# Side-chain substitutions in a nanobody against a PAAR motif protein

The target is a PAAR motif protein.

Target sequence: MSFIVREGDLTTTGGFVLAASASEVIERRRVARMGDPVWCPACKEIGFIAQGNPTYIDELVAVATQGHEVQCGCEPGSNTLTTSQEHVRADMDATIAIPEELANTARQHAGHLARSMKDGSFTPDVLRPLT

Starting nanobody, numbered sequentially along the chain: EVQLVESGGGVVQPGRSLRLSCAASGFTSSNYIDHWVRQAPGKGLEWIGWITSDGTTQYNPSLKSLVTISRDDSTNTLYLQMNSLRAEDTAIYYCARNDFEYDYGGLAYWGKGTLVTVSS

In silico complex, binder last:
């Protein structure tokens, strides 16, 4: 399905989108894009959104839709996004992989958040209501 | 007035190759992404791939080995090369553009399409 993923949306490993970076907001939650950080409780790591829909672009970065992959400590392909809204969708199902340059930035951001969690200085958006 | 016009469609035999063209005119932005999309009879839209204004390409993984997207900036023409054509490649083929000076999100500009029929 091509429904847009937002901040706080769940993953198949029981995690969720920690923060979303798009300029667009859908029903009071910010749209998620490639590179946005994702908590994964299965591997206990902060990963990132590794795929996006090339037919829906926000500030030159493809947005994430339902079924797109998260890169974390789990086996590749085992962690995917789900959506909590069925009103806004991309024009079609489509997938590109995150460019390497953006992936490197996403890894640095995820690493910073992970260190902040470990030392107790992380103030996460994770407490936002998901429903 | 902006336009995208596809050409090069027709009837081809299985196993043959075909190159489609898309002429772009009237666009003034230097910040855009061009796409090829197809629709088989009775099916939904299928994204084929894209080429950015700086020439970077990405493809639908299921089609990556069969297609190549290129652009000639001097003629403002987008191309789709298709190889080893099969009956399931029968579709209307569209070019489309994200033009970021005029749109915020989806594919705003579409050509009328060109029909490709792969038939023995």
């Amino acid at each position: 399905m091509s429904f847009i993923v937002r901040e706080g949306d769940l993953t198949t490993t029981g995690g969720f989108v920690l923060a979303a970076s798009a300029s667009e907001v859908i029903e009071r939650r910010r749209v998620a894009r490639m590179g946005d950080p994702v908590w994964c409780p299965a591997c206990k790591e902060i990963g990132f959104i590794a795929q996006g829909n090339p037919t829906y672009i926000d500030e030159l970065v493809a947005v994430a839709t339902q079924g797109h992959e998260v890169q974390c400590g789990c086996e590749p392909g085992s962690n995917t996004l789900t959506t909590s809204q069925e009103h806004v969708r991309a024009d079609m199902d489509a997938t590109i992989a995150i460019p390497e340059e953006l992936a490197n930035t996403a890894r640095q951001h995820a690493g910073h958040l992970a260190r902040s969690m470990k030392d107790g200085s992380f103030t996460p958006d994770v407490l936002r209501p998901l429903t | 007035e902006v336009q995208l016009v596809e050409s090069g469609g027709g009837v081809v035999q299985p196993g043959r190759s075909l190159r489609l063209s898309c002429a772009a005119s009237g666009f003034t932005s230097s910040n855009y992404i061009d796409h090829w999309v197809r629709q088989a009879p009775g099916k939904g839209l299928e994204w084929i791939g894209w080429i950015t204004s700086d020439g970077t390409t990405q493809y639908n993984p299921s089609l990556k080995s069969l297609v190549t997207i290129s652009r000639d900036d001097s003629t403002n023409t987008l191309y789709l090369q298709m190889n080893s054509l099969r009956a399931e490649d029968t579709a209307i083929y569209y070019c489309a553009r994200n033009d970021f000076e005029y749109d915020y999100g989806g594919l705003a500009y579409w050509g009328k399409g060109t029909l490709v029929t792969v038939s023995s």

All structures and binding effects described here are computed rather than measured.

## Round 1: N31L/N98F/G105W

N31L/N98F/G105W gives a large predicted loss, with no reliable model of the complex. In the starting nanobody, G105 in CDR3 forms a backbone-to-backbone hydrogen bond with target I57, while N31 grazes target L60 and N98 grazes target P54 and I57. Tryptophan may crowd the two backbones apart, although its effect cannot be separated from the others.

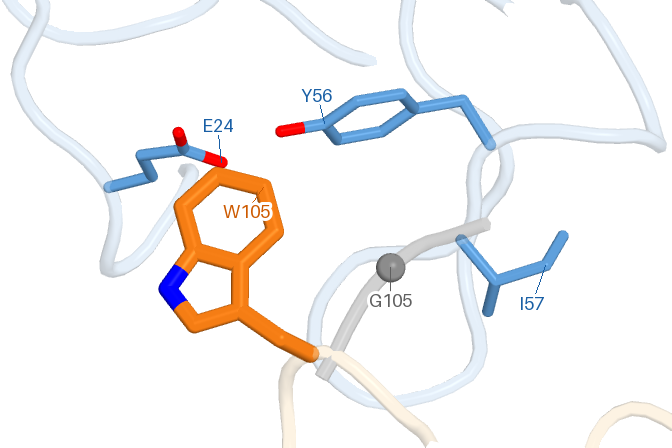
G105W is shown with target E24, Y56 and I57, the old side chain in gray, the new one in orange and target residues in blue. Dashes in these pictures mark polar contacts in a single prediction; a bond that most other predictions lack is treated as absent in the text.

## Round 2: N31R/I33L/D103Y

With N31R/I33L/D103Y, predicted binding is improved, and this variant becomes the parent sequence. In CDR1, L33 settles against target I57, which isoleucine only brushed, while R31 stays marginal at target L60. In CDR3, Y103 lightly reaches target I57, D58 and E59, where aspartate had no steady partner. Better hydrophobic fit and less negative charge near an acidic stretch could both contribute.

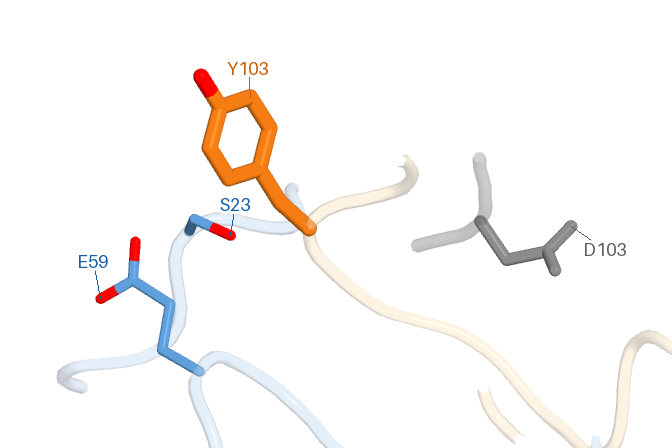
D103Y is shown beside target S23 and E59.

## Round 3: H35W/W50G/F100L

H35W/W50G/F100L is predicted to destabilize the complex severely, leaving its geometry unresolved. In the parent sequence, W50 in CDR2 covers target P54, I57 and I96, F100 in CDR3 lies against target I57 and L60, and H35 in CDR1 just reaches target P54. Glycine removes a broad nonpolar surface, which a tryptophan at position 35 apparently cannot replace.

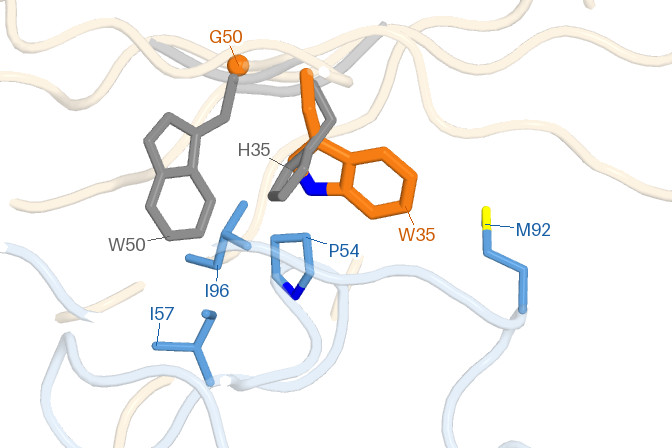
H35W and W50G appear with target P54, I57, M92 and I96.

## Round 4: R31N/N98K

Predicted binding is sharply reduced by R31N/N98K, and no convincing complex emerges. R31 and N98 make only glancing contact with target L60 and I57, respectively. Since N31 is compatible with the starting complex, suspicion falls on K98, which would put a charge at the base of CDR3 beside a hydrophobic target side chain.

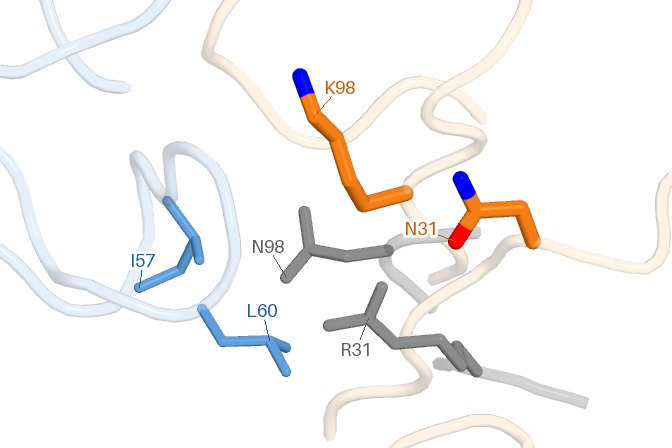
N98K and R31N are drawn with target I57 and L60.

## Round 5: H35I/F100M

H35I/F100M brings a large predicted loss, without a dependable structure. Methionine replaces the ring resting on target I57 and L60 with a flexible chain, and isoleucine puts a branched, nonpolar group near target P54. Both seem chemically suited to these neighbors, so the contacts do not explain the result.

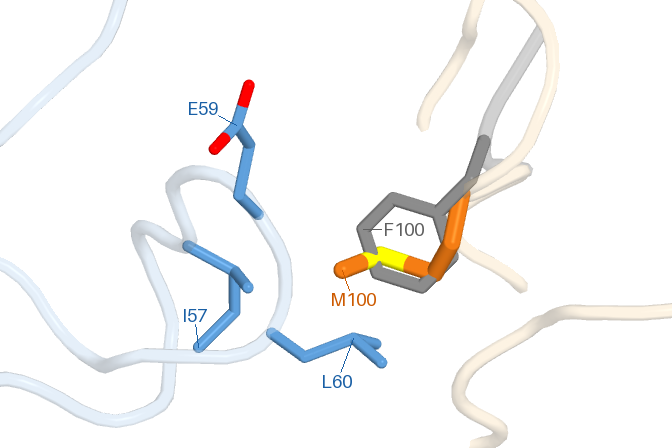
F100M is shown with target I57, E59 and L60.

## Round 6: Y104R/G105F/G106M

For Y104R/G105F/G106M, predicted binding is greatly reduced and the nanobody cannot be placed reliably. This CDR3 segment normally follows the target closely: Y104 leans on target E24 and D58, G105 bonds to target I57, and G106 skims target T55, Y56 and D91. Arginine might suit the acidic pair, but replacing both glycines probably costs the loop its close approach.

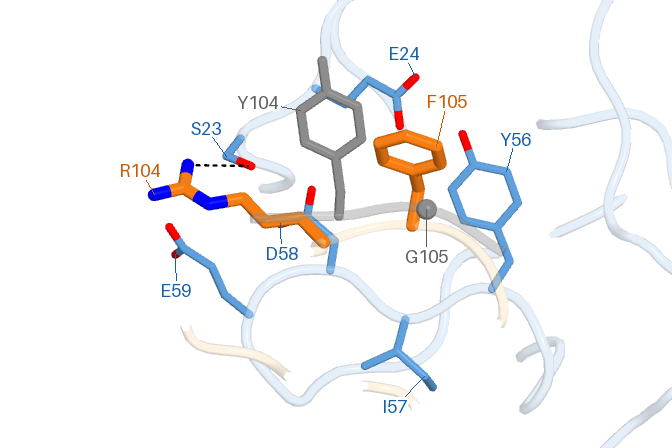
G105F and Y104R appear with target S23, E24 and Y56 through E59.

## Round 7: R31W/W50M/G105T

R31W/W50M/G105T gives a predicted loss. M50 retains target P54 and I96 but gives up I57, and W31 loses the light touch on target L60. T105 keeps the backbone bond to target I57 and adds packing against target Y56, while binder H35 now rests on target P54. These additions may be too little to offset the missing tryptophan ring at position 50.

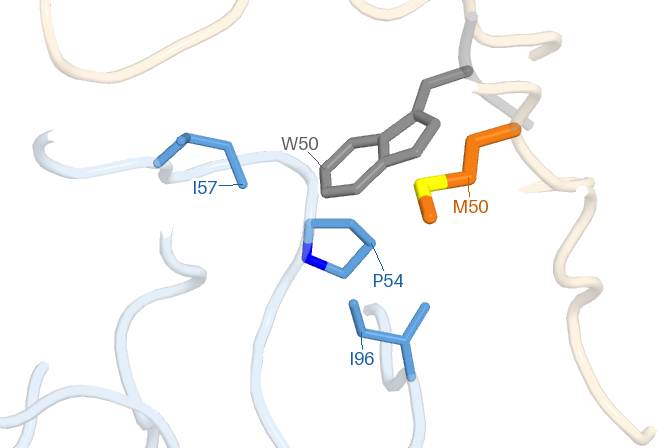
W50M is drawn among target P54, I57 and I96.

## Round 8: F100Y/Y103N/G105F

A large predicted loss follows F100Y/Y103N/G105F, with no trustworthy bound arrangement. Y100 adds a hydroxyl beside hydrophobic target I57 and L60, and N103 removes the ring bordering target I57 through E59. F105 again puts bulk where the backbones pair, a plausible cause that this combination does not isolate.

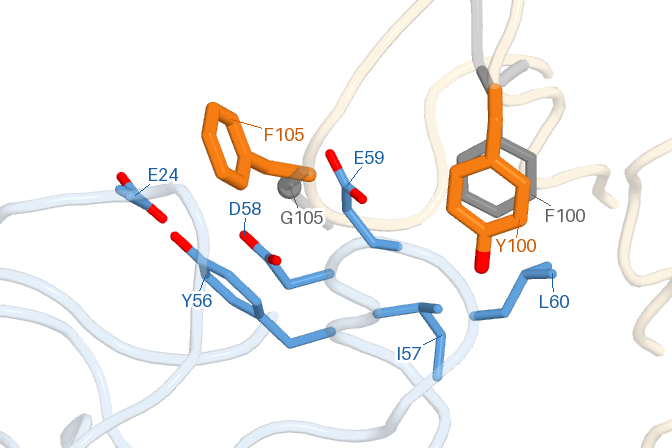
G105F and F100Y are shown with target E24 and Y56 through L60.

## Round 9: Y104H/G105T

Y104H/G105T is predicted to destabilize the complex. The smaller H104 loses tyrosine's packing against target E24 and D58 and only brushes target I57. T105 meets target Y56, but this time its backbone bond to target I57 is gone. Since threonine keeps that bond in round 7, the pairing may also depend on Y104 holding the loop in place.

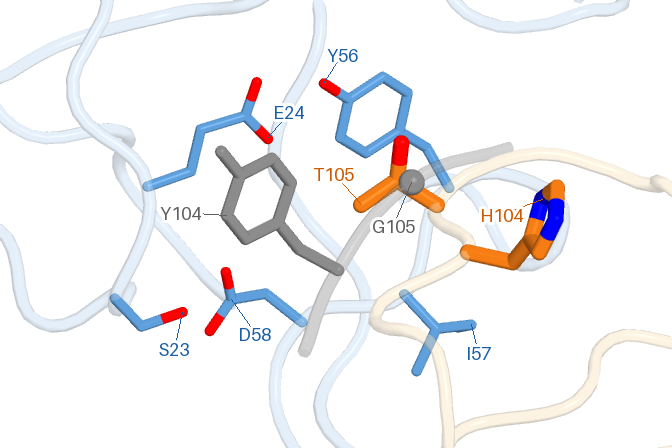
G105T and Y104H appear with target S23, E24, Y56, I57 and D58.

## Round 10: R31N/W50Y/L107D

With R31N/W50Y/L107D, predicted binding is strongly reduced and the binding mode is undefined. Position 31 is peripheral, but tyrosine offers less surface than W50 to target P54, I57 and I96. In the parent sequence, L107 in CDR3 sits against target T55 and hydrogen-bonds through its backbone to target D91. Aspartate would likely sacrifice that packing and repel the target carboxylate.

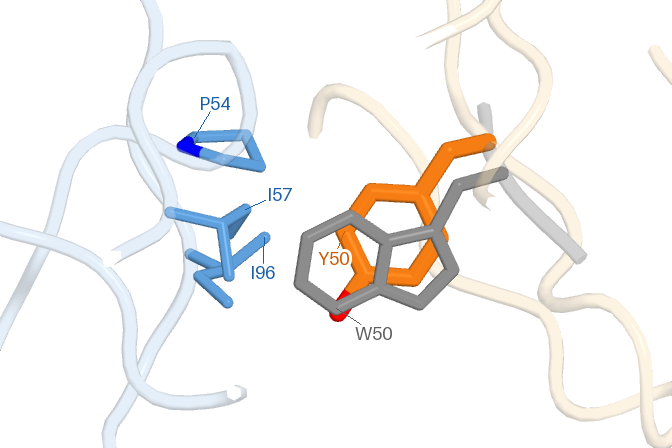
W50Y is shown beside target P54, I57 and I96.

## Round 11: T56E/E101D/Y103D

T56E/E101D/Y103D produces a large predicted loss and no credible model. Neither binder T56 in CDR2 nor E101 in CDR3 has a steady target contact, and Y103 only skirts target I57, D58 and E59, so lost packing explains little. The added negative charge may be unfavorable against this acidic part of the target.

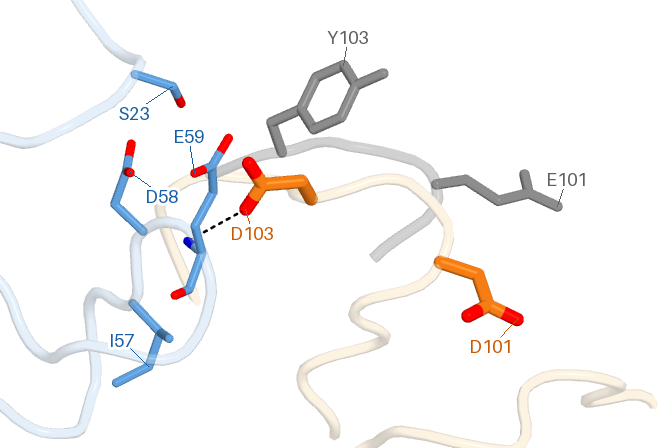
Y103D and E101D are drawn with target S23, I57, D58 and E59.

## Round 12: L33E/Q58L

L33E/Q58L is predicted to destabilize the complex greatly, and its contacts cannot be assigned. Glutamate would put a carboxylate where L33 meets target I57, probably at a high desolvation cost. Binder Q58 in CDR2 lies against target I96, where leucine looks reasonable, but its separate effect is unknown.

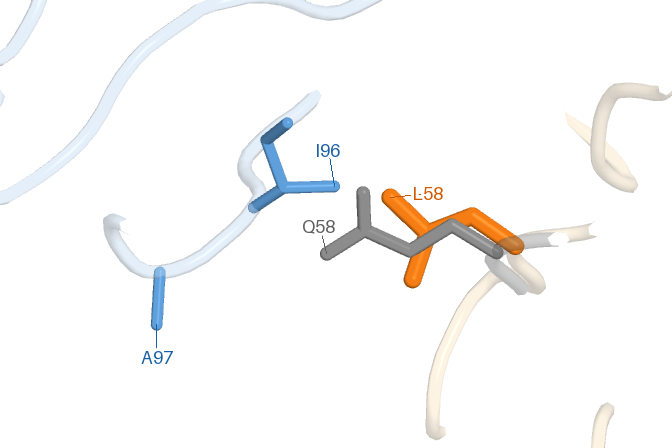
Q58L is shown next to target I96 and A97.

## Round 13: N98K/G105E

Predicted binding is much reduced with N98K/G105E, which yields no well-defined complex. Both substitutions bring charge toward target I57, which N98 touches lightly and G105 holds by a backbone bond. Long, charged side chains probably fit poorly around this hydrophobic residue.

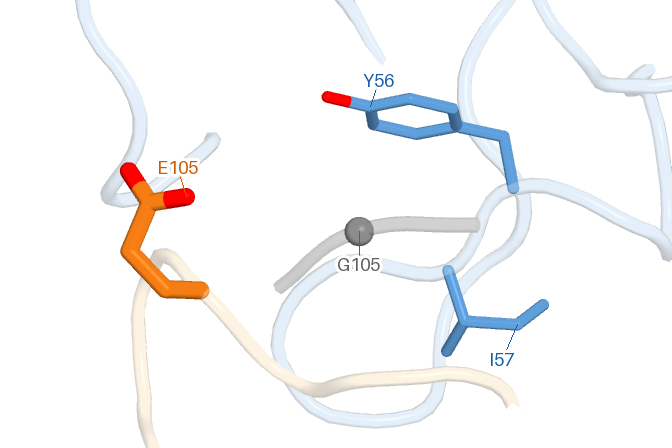
G105E appears beside target Y56 and I57.

## Round 14: Q58F/F100Y/G105L

Q58F/F100Y/G105L results in a large predicted loss, with the nanobody's placement uncertain. Each enlarges a residue already in contact: Q58 at target I96, F100 at target I57 and L60, and G105 at the target I57 backbone. Crowding is a reasonable inference, consistent with the other bulky substitutions at position 105.

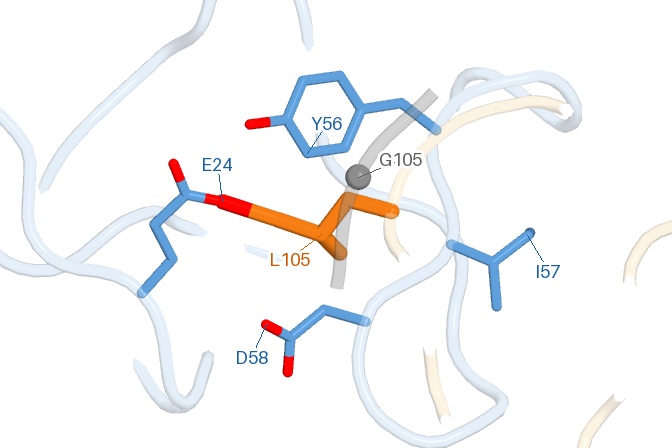
G105L is drawn with target E24, Y56, I57 and D58.

## Round 15: R31F/H35F/Y104N

R31F/H35F/Y104N leaves predicted binding sharply reduced, without an interpretable interface. Asparagine lacks the ring that Y104 lays against target E24 and D58, echoing round 9. The phenylalanines replace residues that only graze target L60 and P54, and they may either add strain or simply fail to compensate.

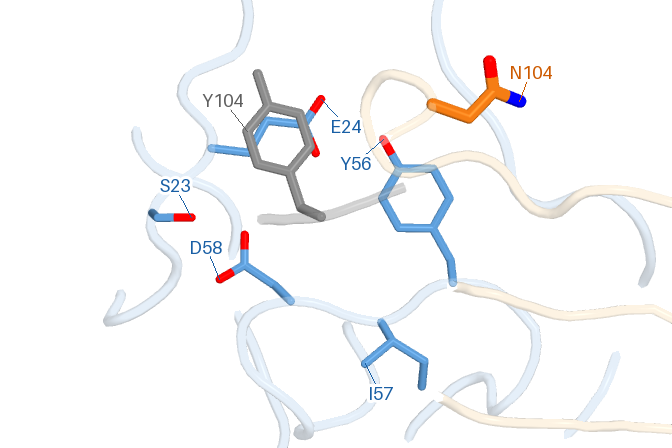
Y104N is shown with target S23, E24, Y56, I57 and D58.

## Round 16: R31N/F100T

R31N/F100T gives a large predicted gain and becomes the parent sequence. N31 remains marginal at target L60, and T100 trades phenylalanine's packing on target I57 and L60 for a light touch on L60. Meanwhile, binder L33 extends its packing to target L60 and binder N98 closes onto target I57, although L107 loses its bond to target D91. A smaller residue at 100 may let its neighbors seat better, but neither substitution is tested alone.

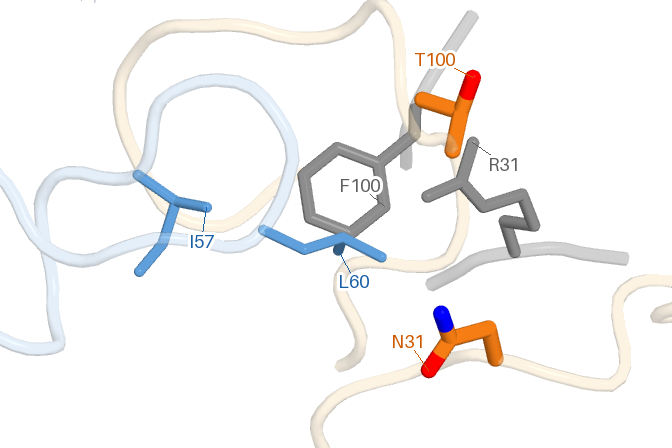
F100T and R31N appear with target I57 and L60.

## What this target wants from a binder

The best design carries I33L/F100T/D103Y, with position 31 back to asparagine. Its predicted binding is greatly improved over the start, and its interface is modelled with moderate confidence.

Final sequence: EVQLVESGGGVVQPGRSLRLSCAASGFTSSNYLDHWVRQAPGKGLEWIGWITSDGTTQYNPSLKSLVTISRDDSTNTLYLQMNSLRAEDTAIYYCARNDTEYYYGGLAYWGKGTLVTVSS

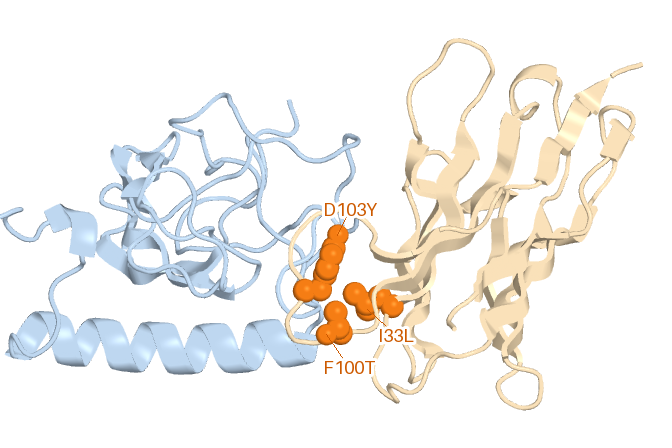
The whole final complex has the target in pale blue, the binder in pale orange and side chains that differ from the start as orange spheres.

The predictions favor nonpolar cover for the target's hydrophobic loop residues. Framework V37, L45 and W47 gather around target M92, with W47 also meeting target P54, T55, A94 and I96. A broad aromatic at W50 covers target P54 and I96, while leucine suits position 33, against target I57 and L60, and position 107, against target T55. Neutral amides complete this surface: N98 rests on target I57, and Q58 meets target I96 and bonds to the backbone of target A97.

In CDR3, they favor backbone bonds from Y103 to target E59 and from G105 to target I57, with the Y104 ring against target E24 and D58. Small, polar threonine is preferred at 100, although leucine, methionine and tyrosine appear there only alongside other suspect substitutions.

The predictions argue against replacing G105, shrinking W50 or Y104, placing charge at 33, 98 or 107, and adding acidic residues near target D58 and E59. Every variant that replaces H35 also fares poorly. Because all rounds combine substitutions, these preferences remain inferences from recurring patterns and chemistry.